# Mutating a minibinder against an ASCH domain-containing protein

The target is an ASCH domain-containing protein.

Target sequence: MVAYSFHEQFADAITSGTKSQTVRVYRRRNPRIGEKLQLFTNLRRRTCRKLLVKDTICTLVDEIEIEISSAISAKIASIVINGIPLSKKEIDDFAHADGFKNGPLGWTAVHAMGSFFKRHHGFGTFHGVVIHWRLSEPLEAAE

Starting binder sequence: MSYLEESARLVRARIRRIEAYMARINRESASPGEAERRRSKKVFVMSRLGGGGVAEMSPDEILREAKEVLAELERAIQ

A model of the two together, with the target as the first chain:
């Protein structure tokens, strides 16, 4: 069983189901398909809480490389998943799937992701994994 | 088992991406020899056998492993 902590900005996306993946630094041991995950927010704060009531199950783990090309501007130069580079459209889709949103004045989800990764990991090449999950039971279809 | 069905969906998507990538290599290469060299180039990926470990694999090896994983998932869904 593996626990992950999230910045509060992702809490709504995780609880609504629009974010069902996370990018983490490479570790010697990563979760496997079928392994239970625990998702928290604010683990080091008074507002710490578990984000999902039902069991969360790992559904896949990908390898990822993210290149941040500028120290002044946190621009994503490339994303490579399992050795295969993403297109510009796929990078935008990935940023949305990872819980980033378009903002005002032409600020995009990709810009937000680049800024977040630079702030937390620095510029250059980030090496890590993408961990996917699903609730242990599927959501019911709408009425 | 809904997580197994989701895993199978994700692995099918990975297979489609690998196949599209290999097709792109074939279209964009100047010769069959260049295409073969690019298809044989190993890259770092998550290996199913490494307990979350990274391995060096060619696109052909990645595709073969993905198909094996999919077959295992489909058997578990039955």
């Amino acid at each position: 069983m593996v626990a992950y902590s999230f910045h509060e900005q992702f809490a709504d996306a995780i609880t609504s189901g629009t974010k069902s993946q996370t990018v983490r630094v490479y570790r010697r041991r990563n979760p496997r398909i079928g392994e239970k995950l625990q998702l928290f927010t604010n683990l080091r704060r008074r507002t710490c809480r578990k984000l999902l009531v039902k069991d969360t199950i790992c559904t896949l783990v990908d390898e990822i490389e993210i290149e941040i090309s500028s120290a002044i501007s946190a621009k994503i130069a490339s994303i490579v998943i399992n050795g295969i580079p993403l297109s510009k459209k796929e990078i935008d889709d990935f940023a949305h799937a990872d819980g980033f949103k378009n903002g005002p004045l032409g600020w995009t989800a990709v810009h937000a992701m680049g800024s977040f990764f630079k702030r937390h990991h620095g510029f250059g090449t980030f090496h890590g994994v993408v961990i996917h999950w699903r609730l242990s039971e599927p959501l019911e279809a709408a009425e | 088992m809904s997580y197994l069905e989701e895993s199978a969906r994700l692995v099918r998507a990975r297979i489609r991406r690998i196949e599209a990538y290999m097709a792109r290599i074939n279209r964009e290469s100047a010769s069959p020899g260049e295409a073969e060299r690019r298809r044989s180039k190993k890259v770092f990926v998550m290996s199913r056998l490494g307990g979350g470990g990274v391995a060096e694999m060619s696109p052909d090896e990645i595709l073969r492993e993905a198909k094996e994983v999919l077959a295992e998932l489909e058997r578990a869904i039955q």

Every structure and outcome below is a computed prediction, and none is a laboratory measurement.

## Val43→Tyr + Phe44→Arg

The starting binder is the first template, meaning the best design so far. In its first strand, Val43 rests against target Gly83 and Phe44 grazes target Glu63 and Gly83. What do tyrosine and arginine do here?

Prediction: Computed affinity decreases, so the template stays. Tyr43 keeps the glycine contact, while Arg44 only brushes the target. Neither gains a firm new partner, and their effects cannot be separated.

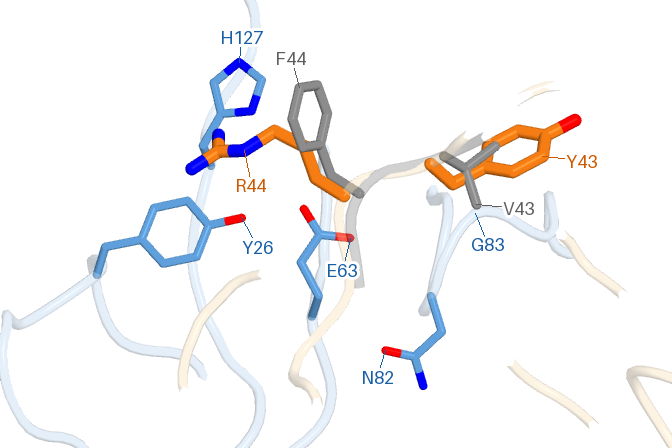
Val43→Tyr + Phe44→Arg, with old side chains gray, new ones orange, and target Tyr26, Glu63, Asn82, Gly83 and His127 blue. Throughout, dashed lines are the polar contacts of just the one model drawn; the discussion ignores those that don't recur across predictions.

## Ser7→Thr + Ile18→Tyr

In the binder's first helix, Ser7 touches target Ile33 and Thr59, hydrogen bonding to the latter's backbone, and Ile18 meets target Ile84. How do larger side chains fare?

Prediction: The candidate comes out level and is not kept. Thr7 retains the hydrogen bond, and Tyr18 adds one to the backbone of target Asn82. Losses elsewhere, including binder Arg14's bond to target Val61, may offset the gains.

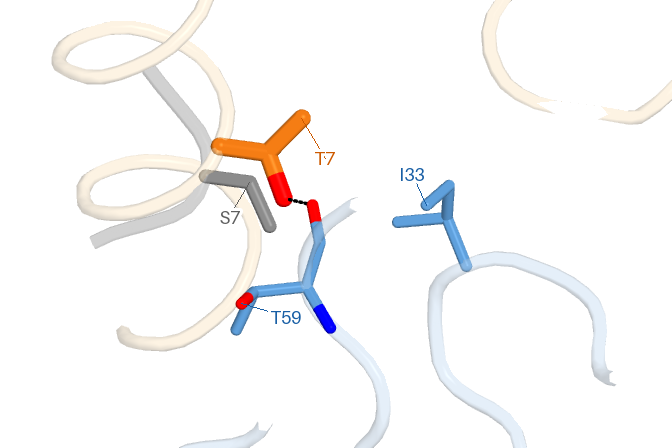
Ser7→Thr beside target Ile33 and Thr59.

## Leu73→Val

Leu73, in the binder's third helix, has no steady contact with the target. Does shortening it to valine matter?

Prediction: The mutation is predicted to be harmless, and the template is unchanged. Val73 only skims target Ile33, which suggests a position peripheral to the interface.

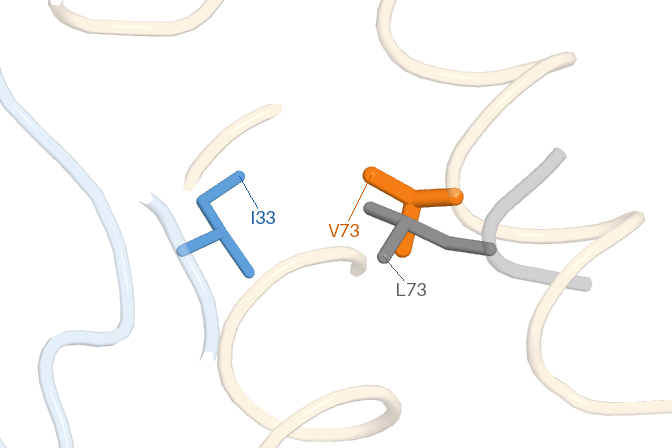
Leu73→Val with target Ile33.

## Tyr3→Ile + Val11→Trp

On the binder's first helix, Tyr3 lies against target Ile33, Gly34 and Ile57, while Val11 just reaches target Leu60. What if the first shrinks to isoleucine and the second grows to tryptophan?

Prediction: Predicted affinity decreases sharply, and the pair is dropped. Ile3 meets target Ile57 and Arg134 but loses Ile33 and Gly34, Trp11 gains no firm contact, and the binder shifts position. Losing the broad tyrosine ring is a plausible cause, though tryptophan's bulk may contribute.

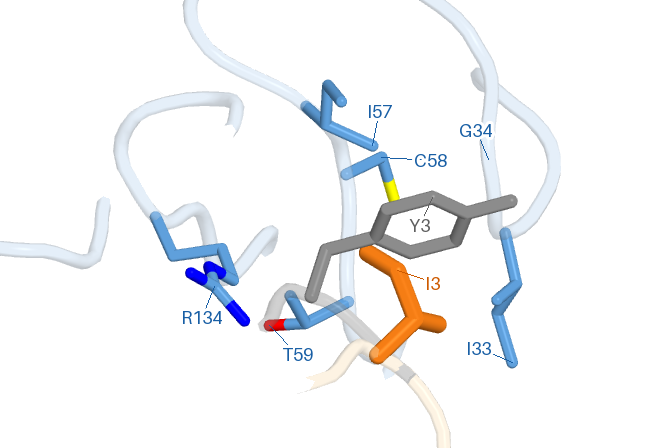
Tyr3→Ile among target Ile33, Gly34, Ile57 and Arg134.

## Tyr3→Asp

What happens when binder Tyr3, which covers target Ile33, Gly34 and Ile57, becomes aspartate with no other change?

Prediction: This candidate falls far behind in the prediction and is discarded. Asp3 forms a salt bridge with target Arg134 and still touches Ile57, but leaves Ile33 and Gly34. A charge pair apparently cannot replace a ring lying over this largely nonpolar patch.

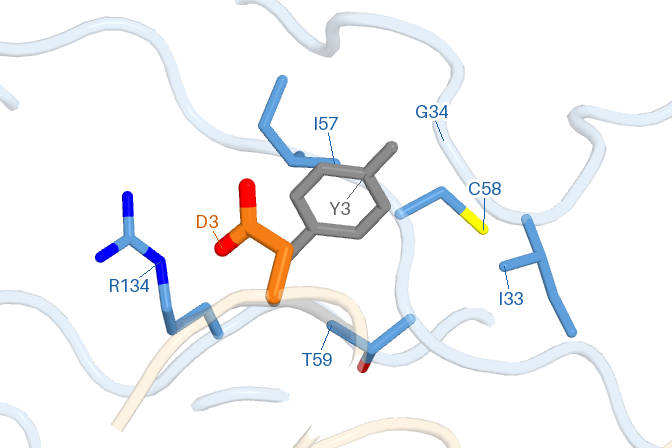
Tyr3→Asp with target Ile33, Gly34, Ile57 and Arg134.

## Tyr21→Ser

Farther along the binder's first helix, Tyr21 leans on target Ile84 and Pro85. How does a small serine compare?

Prediction: Computed affinity is about the same, and the template keeps tyrosine. Ser21 still reaches target Ile84 but not Pro85, and the salt bridge between binder Arg17 and target Glu90 disappears. Both lost contacts seem dispensable.

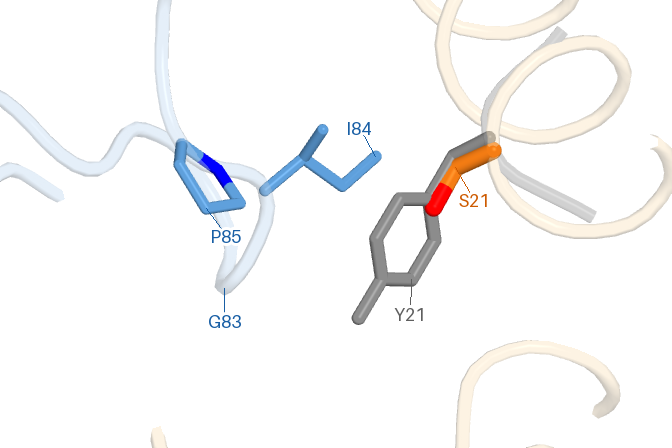
Tyr21→Ser beside target Gly83, Ile84 and Pro85.

## Tyr3→Thr + Leu10→Trp

Binder Tyr3 spans target Ile33, Gly34 and Ile57, and binder Leu10 sits against target Thr59, Leu60 and His132. What follows from threonine and tryptophan in their places?

Prediction: The pair is computed to be strongly unfavorable and is set aside. Thr3 holds only target Ile57, while Trp10 keeps target Leu60 and His132 but loses Thr59. The result fits a need for the ring at position 3, although Trp10 may carry its own cost.

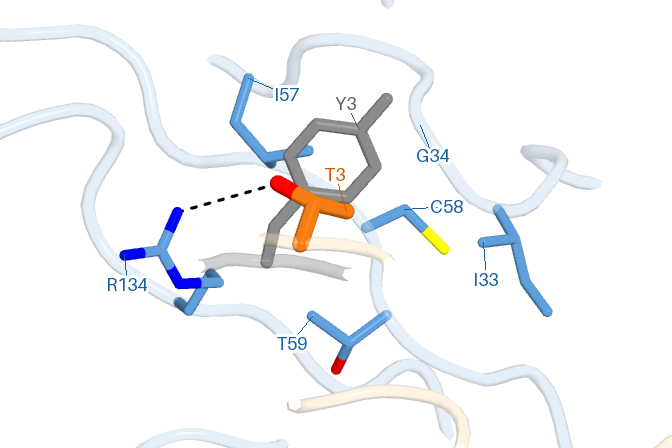
Tyr3→Thr near target Ile33, Gly34, Ile57 and Thr59.

## Ser7→Ala

Binder Ser7 contacts target Ile33 and Thr59 and hydrogen bonds to the Thr59 backbone. What is the effect of alanine, which lacks the hydroxyl?

Prediction: The change is computed to be neutral and is not adopted. Ala7 stays against target Thr59 without the hydrogen bond. That bond may be worth little because its partners must give up bonds to water to form it.

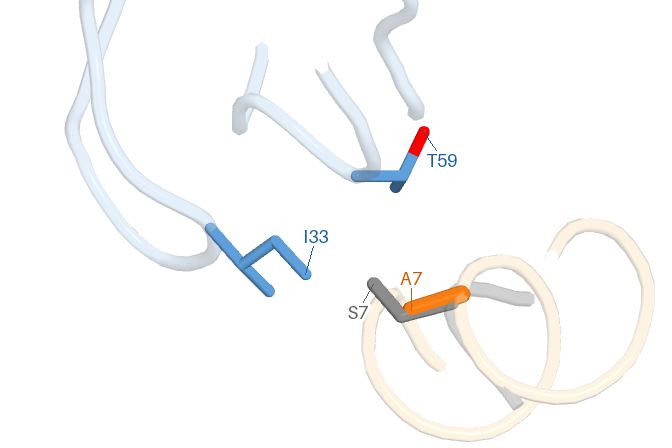
Ser7→Ala next to target Ile33 and Thr59.

## Ser2→Thr + Ser7→Ala

Binder Ser2 lightly brushes target Arg134, Leu135 and Glu137. What if it becomes threonine while binder Ser7, beside target Ile33 and Thr59, becomes alanine?

Prediction: Predicted affinity hardly moves, leaving the template in place. Thr2 only grazes target Arg134, and Ala7 touches both of serine's partners. A small side chain seems sufficient at position 7.

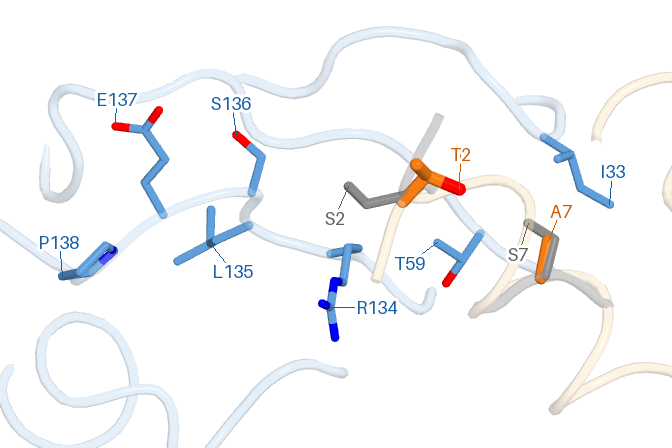
Ser2→Thr + Ser7→Ala with target Ile33, Thr59, Arg134, Leu135 and Glu137.

## Ser2→Tyr + Val45→Arg

Binder Ser2 sits loosely by target Arg134, and Val45, in the binder's first strand, touches target Asn82. How do tyrosine and arginine, respectively, perform?

Prediction: The candidate roughly ties in the prediction and is not carried forward. Tyr2 hydrogen bonds to target Arg134 and meets Pro138, while Arg45 forms a salt bridge with target Glu63. These gains may be cancelled by packing lost elsewhere and by binder Arg9 lying near the like-charged target Arg134.

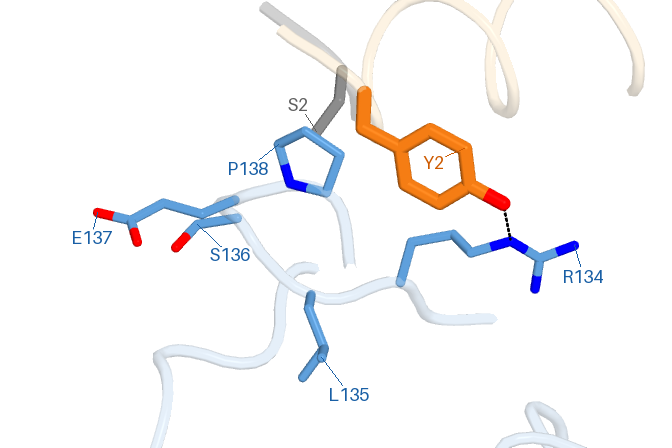
Ser2→Tyr along the target stretch from Arg134 to Pro138.

## Arg17→Glu

Arg17, on the binder's first helix, hydrogen bonds to the backbone of target Ile84 and pairs with Glu90. What does reversing its charge do?

Prediction: The mutation is predicted to be harmful, so arginine stays. Glu17 loses both interactions, and the binder settles differently on the target. Since the salt bridge vanishes harmlessly in other candidates, the likelier causes are the lost backbone bond and repulsion from target Glu90.

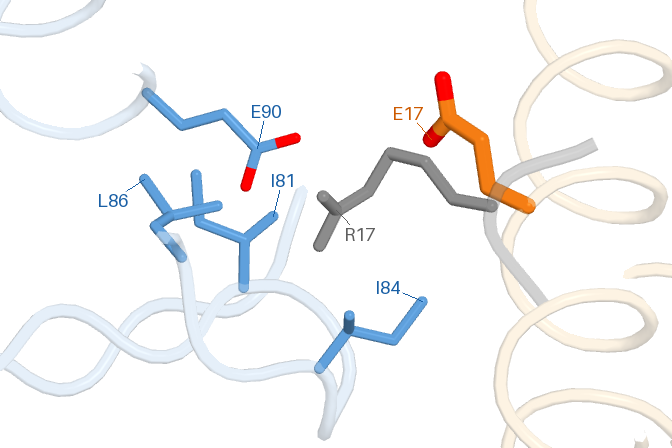
Arg17→Glu among target Ile81, Ile84, Leu86 and Glu90.

## Ser2→Tyr

Binder Ser2 makes only glancing contact with target Arg134, Leu135 and Glu137. What does tyrosine do here on its own?

Prediction: Modelled affinity stays level, and the template stands. Tyr2 hydrogen bonds to target Arg134 and also lies against Glu137 and Pro138. Binder Arg9 again comes near target Arg134, so repulsion may offset the new contacts, or they may simply be worth little.

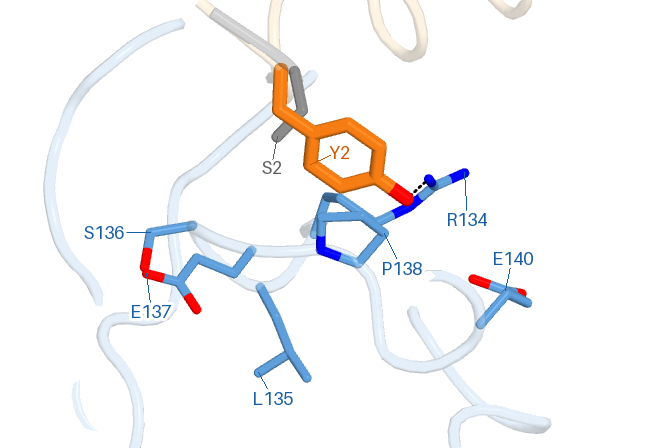
Ser2→Tyr with target Arg134, Glu137, Pro138 and Glu140.

## Pro59→Leu + Ile62→Thr

In the binder's third helix, Pro59 has no lasting target contact and Ile62 skims target Asn82. What comes of replacing them with leucine and threonine?

Prediction: Predicted affinity increases, and this candidate becomes the template. Leu59 reaches target Ile84, Thr62 has no steady partner, and the backbone of binder Met46 gains a hydrogen bond to target Asn82. Added nonpolar contact may help, as may a local adjustment after proline's removal, but neither mutation is tested alone.

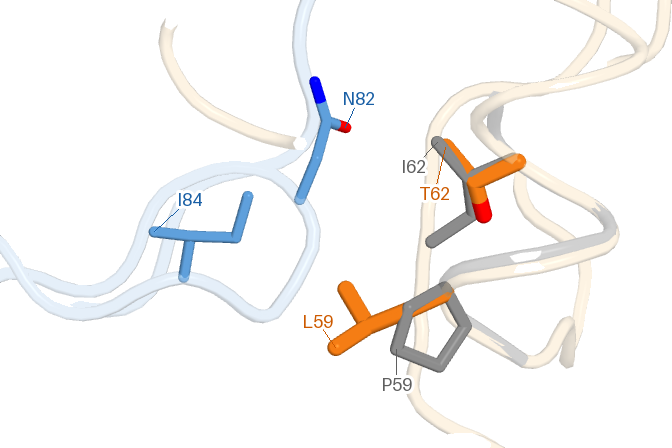
Pro59→Leu + Ile62→Thr near target Asn82 and Ile84.

## Ser7→Ala

In the new template, binder Ser7 touches target Ile33 and bonds to the backbone of target Thr59. How does alanine fare in this setting?

Prediction: The mutation is again predicted to be harmless, and serine is retained. Ala7 nestles against both target residues, further evidence that the hydroxyl is optional.

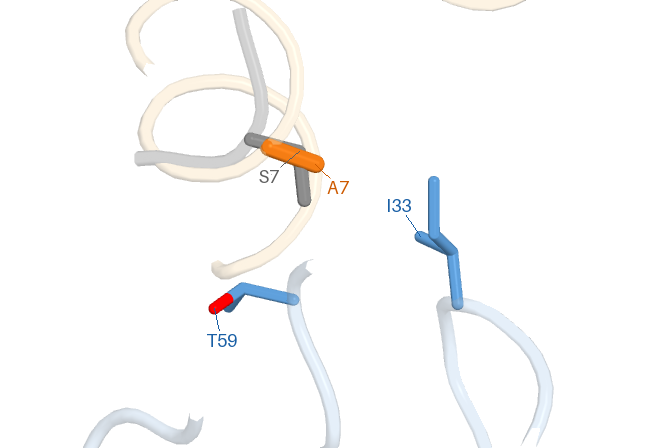
Ser7→Ala with target Ile33 and Thr59.

## Phe44→His + Gly51→Ala

Binder Phe44 now rests on target Glu63, and Gly51, in a binder loop, just reaches target Arg32. Do histidine and alanine make a difference?

Prediction: The pair comes out even in the prediction and is not kept. His44 and Ala51 reproduce the old contacts, which probably explains why so little changes.

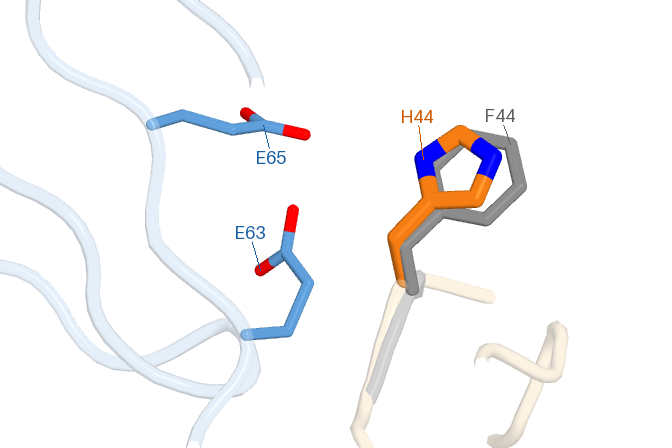
Phe44→His beside target Glu63 and Glu65.

## Val43→Arg + Leu59→Asn

Binder Val43 contacts target Gly83, and binder Leu59 contacts target Ile84. What happens when both turn polar, as arginine and asparagine?

Prediction: Computed affinity is essentially unchanged, and the template remains. Arg43 keeps the glycine contact, while Asn59 only brushes target Ile84. This casts doubt on leucine's packing as the sole reason for the earlier gain.

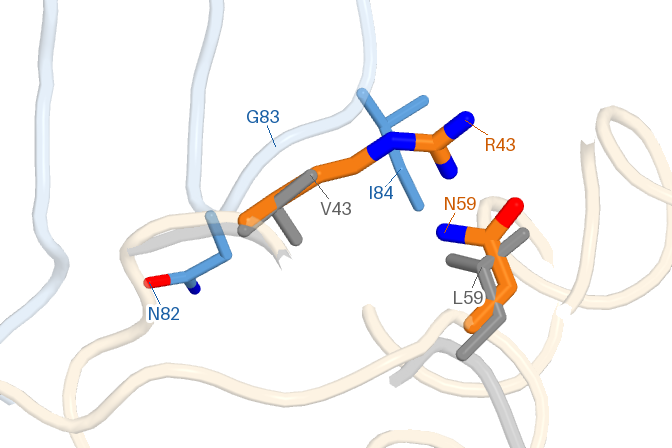
Val43→Arg + Leu59→Asn with target Asn82, Gly83 and Ile84.

## Phe44→Arg + Gly53→Arg

Binder Phe44 lies against target Glu63, while Gly53, in a binder loop, has no steady partner. How does arginine at both positions compare?

Prediction: The pair is computed to be favorable and enters the template. Arg44 forms salt bridges with target Glu63 and Glu65, and its backbone bonds to that of target Gly83. Arg53 merely grazes target Tyr26. Charge complementarity is a likely reason, but Arg44 cannot take sole credit: alongside Val43→Tyr on the starting binder, it belongs to a losing candidate.

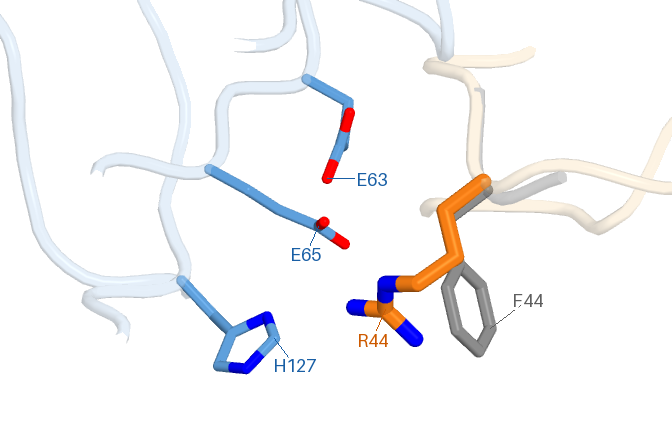
Phe44→Arg near target Glu63, Glu65 and His127.

## Arg48→Leu

Arg48 sits in a binder loop with no consistent target contact. What does an uncharged leucine do there?

Prediction: This candidate comes out ahead in the prediction and takes over as the template. Leu48 only skims target Leu60, but binder Arg44 gains a hydrogen bond to target Tyr26, and binder Gly52 bonds backbone to backbone with target Asn30. The benefit may be indirect, through a better-seated loop.

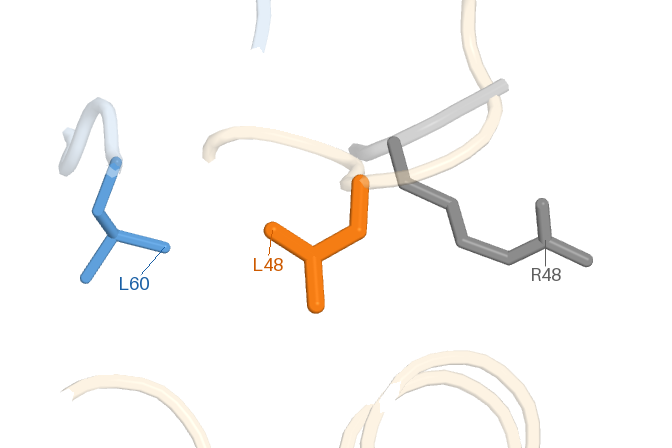
Arg48→Leu with target Leu60.

## Tyr3→Phe + Tyr21→Phe

Binder Tyr3 covers target Ile33, Gly34 and Ile57, and binder Tyr21 covers target Ile84 and Pro85. What if both lose their hydroxyls?

Prediction: Predicted affinity holds steady, and the template keeps its tyrosines. Both phenylalanines preserve the packing, suggesting that these contacts depend on the rings and not on the hydroxyls.

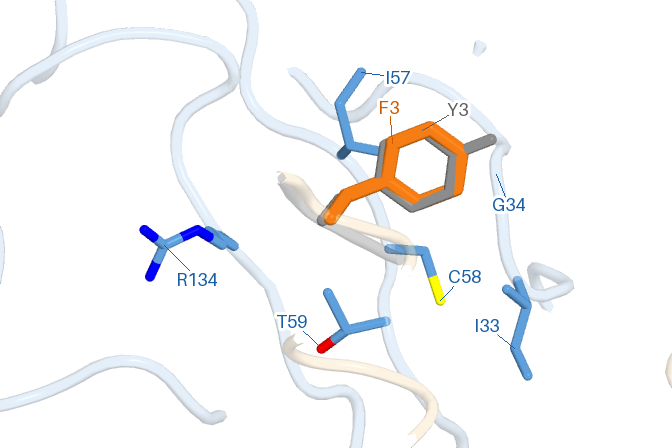
Tyr3→Phe among target Ile33, Gly34, Ile57 and Arg134.

## Which design leads overall?

The best design carries Phe44→Arg + Arg48→Leu + Gly53→Arg + Pro59→Leu + Ile62→Thr. It comes out far ahead of the starting binder in the prediction, and its interface is modelled with confidence.

Final binder sequence: MSYLEESARLVRARIRRIEAYMARINRESASPGEAERRRSKKVRVMSLLGGGRVAEMSLDETLREAKEVLAELERAIQ

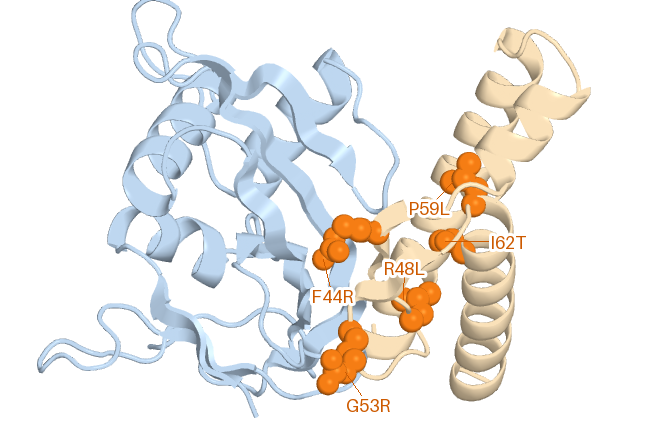
The final complex, with the target pale blue, the binder pale orange and side chains that differ from the start as orange spheres.

## What does this target want from a binder?

On the binder's first helix, the predictions favor an aromatic ring at position 3, over target Ile33, Gly34 and Ile57, and arginine at position 17, bonding to the backbone of target Ile84. Between them, binder Leu10 meets target Thr59, Leu60 and His132, and binder Arg14 engages target Val61 and Asp62, though no candidate isolates the value of either.

In the binder's strands and loop, Met46 lies across target Val61, Asp62 and Glu63. The predictions favor leucine over arginine at position 48, and arginine at 44, near the target's acidic Glu63, together with arginine at 53. In the third helix they favor Leu59 with Thr62, although the leucine appears replaceable.

Binder positions 2, 21 and 73 tolerate the substitutions tried, and position 7 accepts serine, threonine or alanine. Extra contacts alone do not ensure higher predicted affinity. The predictions argue against combining Tyr43 with Arg44, against a negative charge at position 17, and most strongly against trading the ring at position 3 for a smaller, nonaromatic side chain.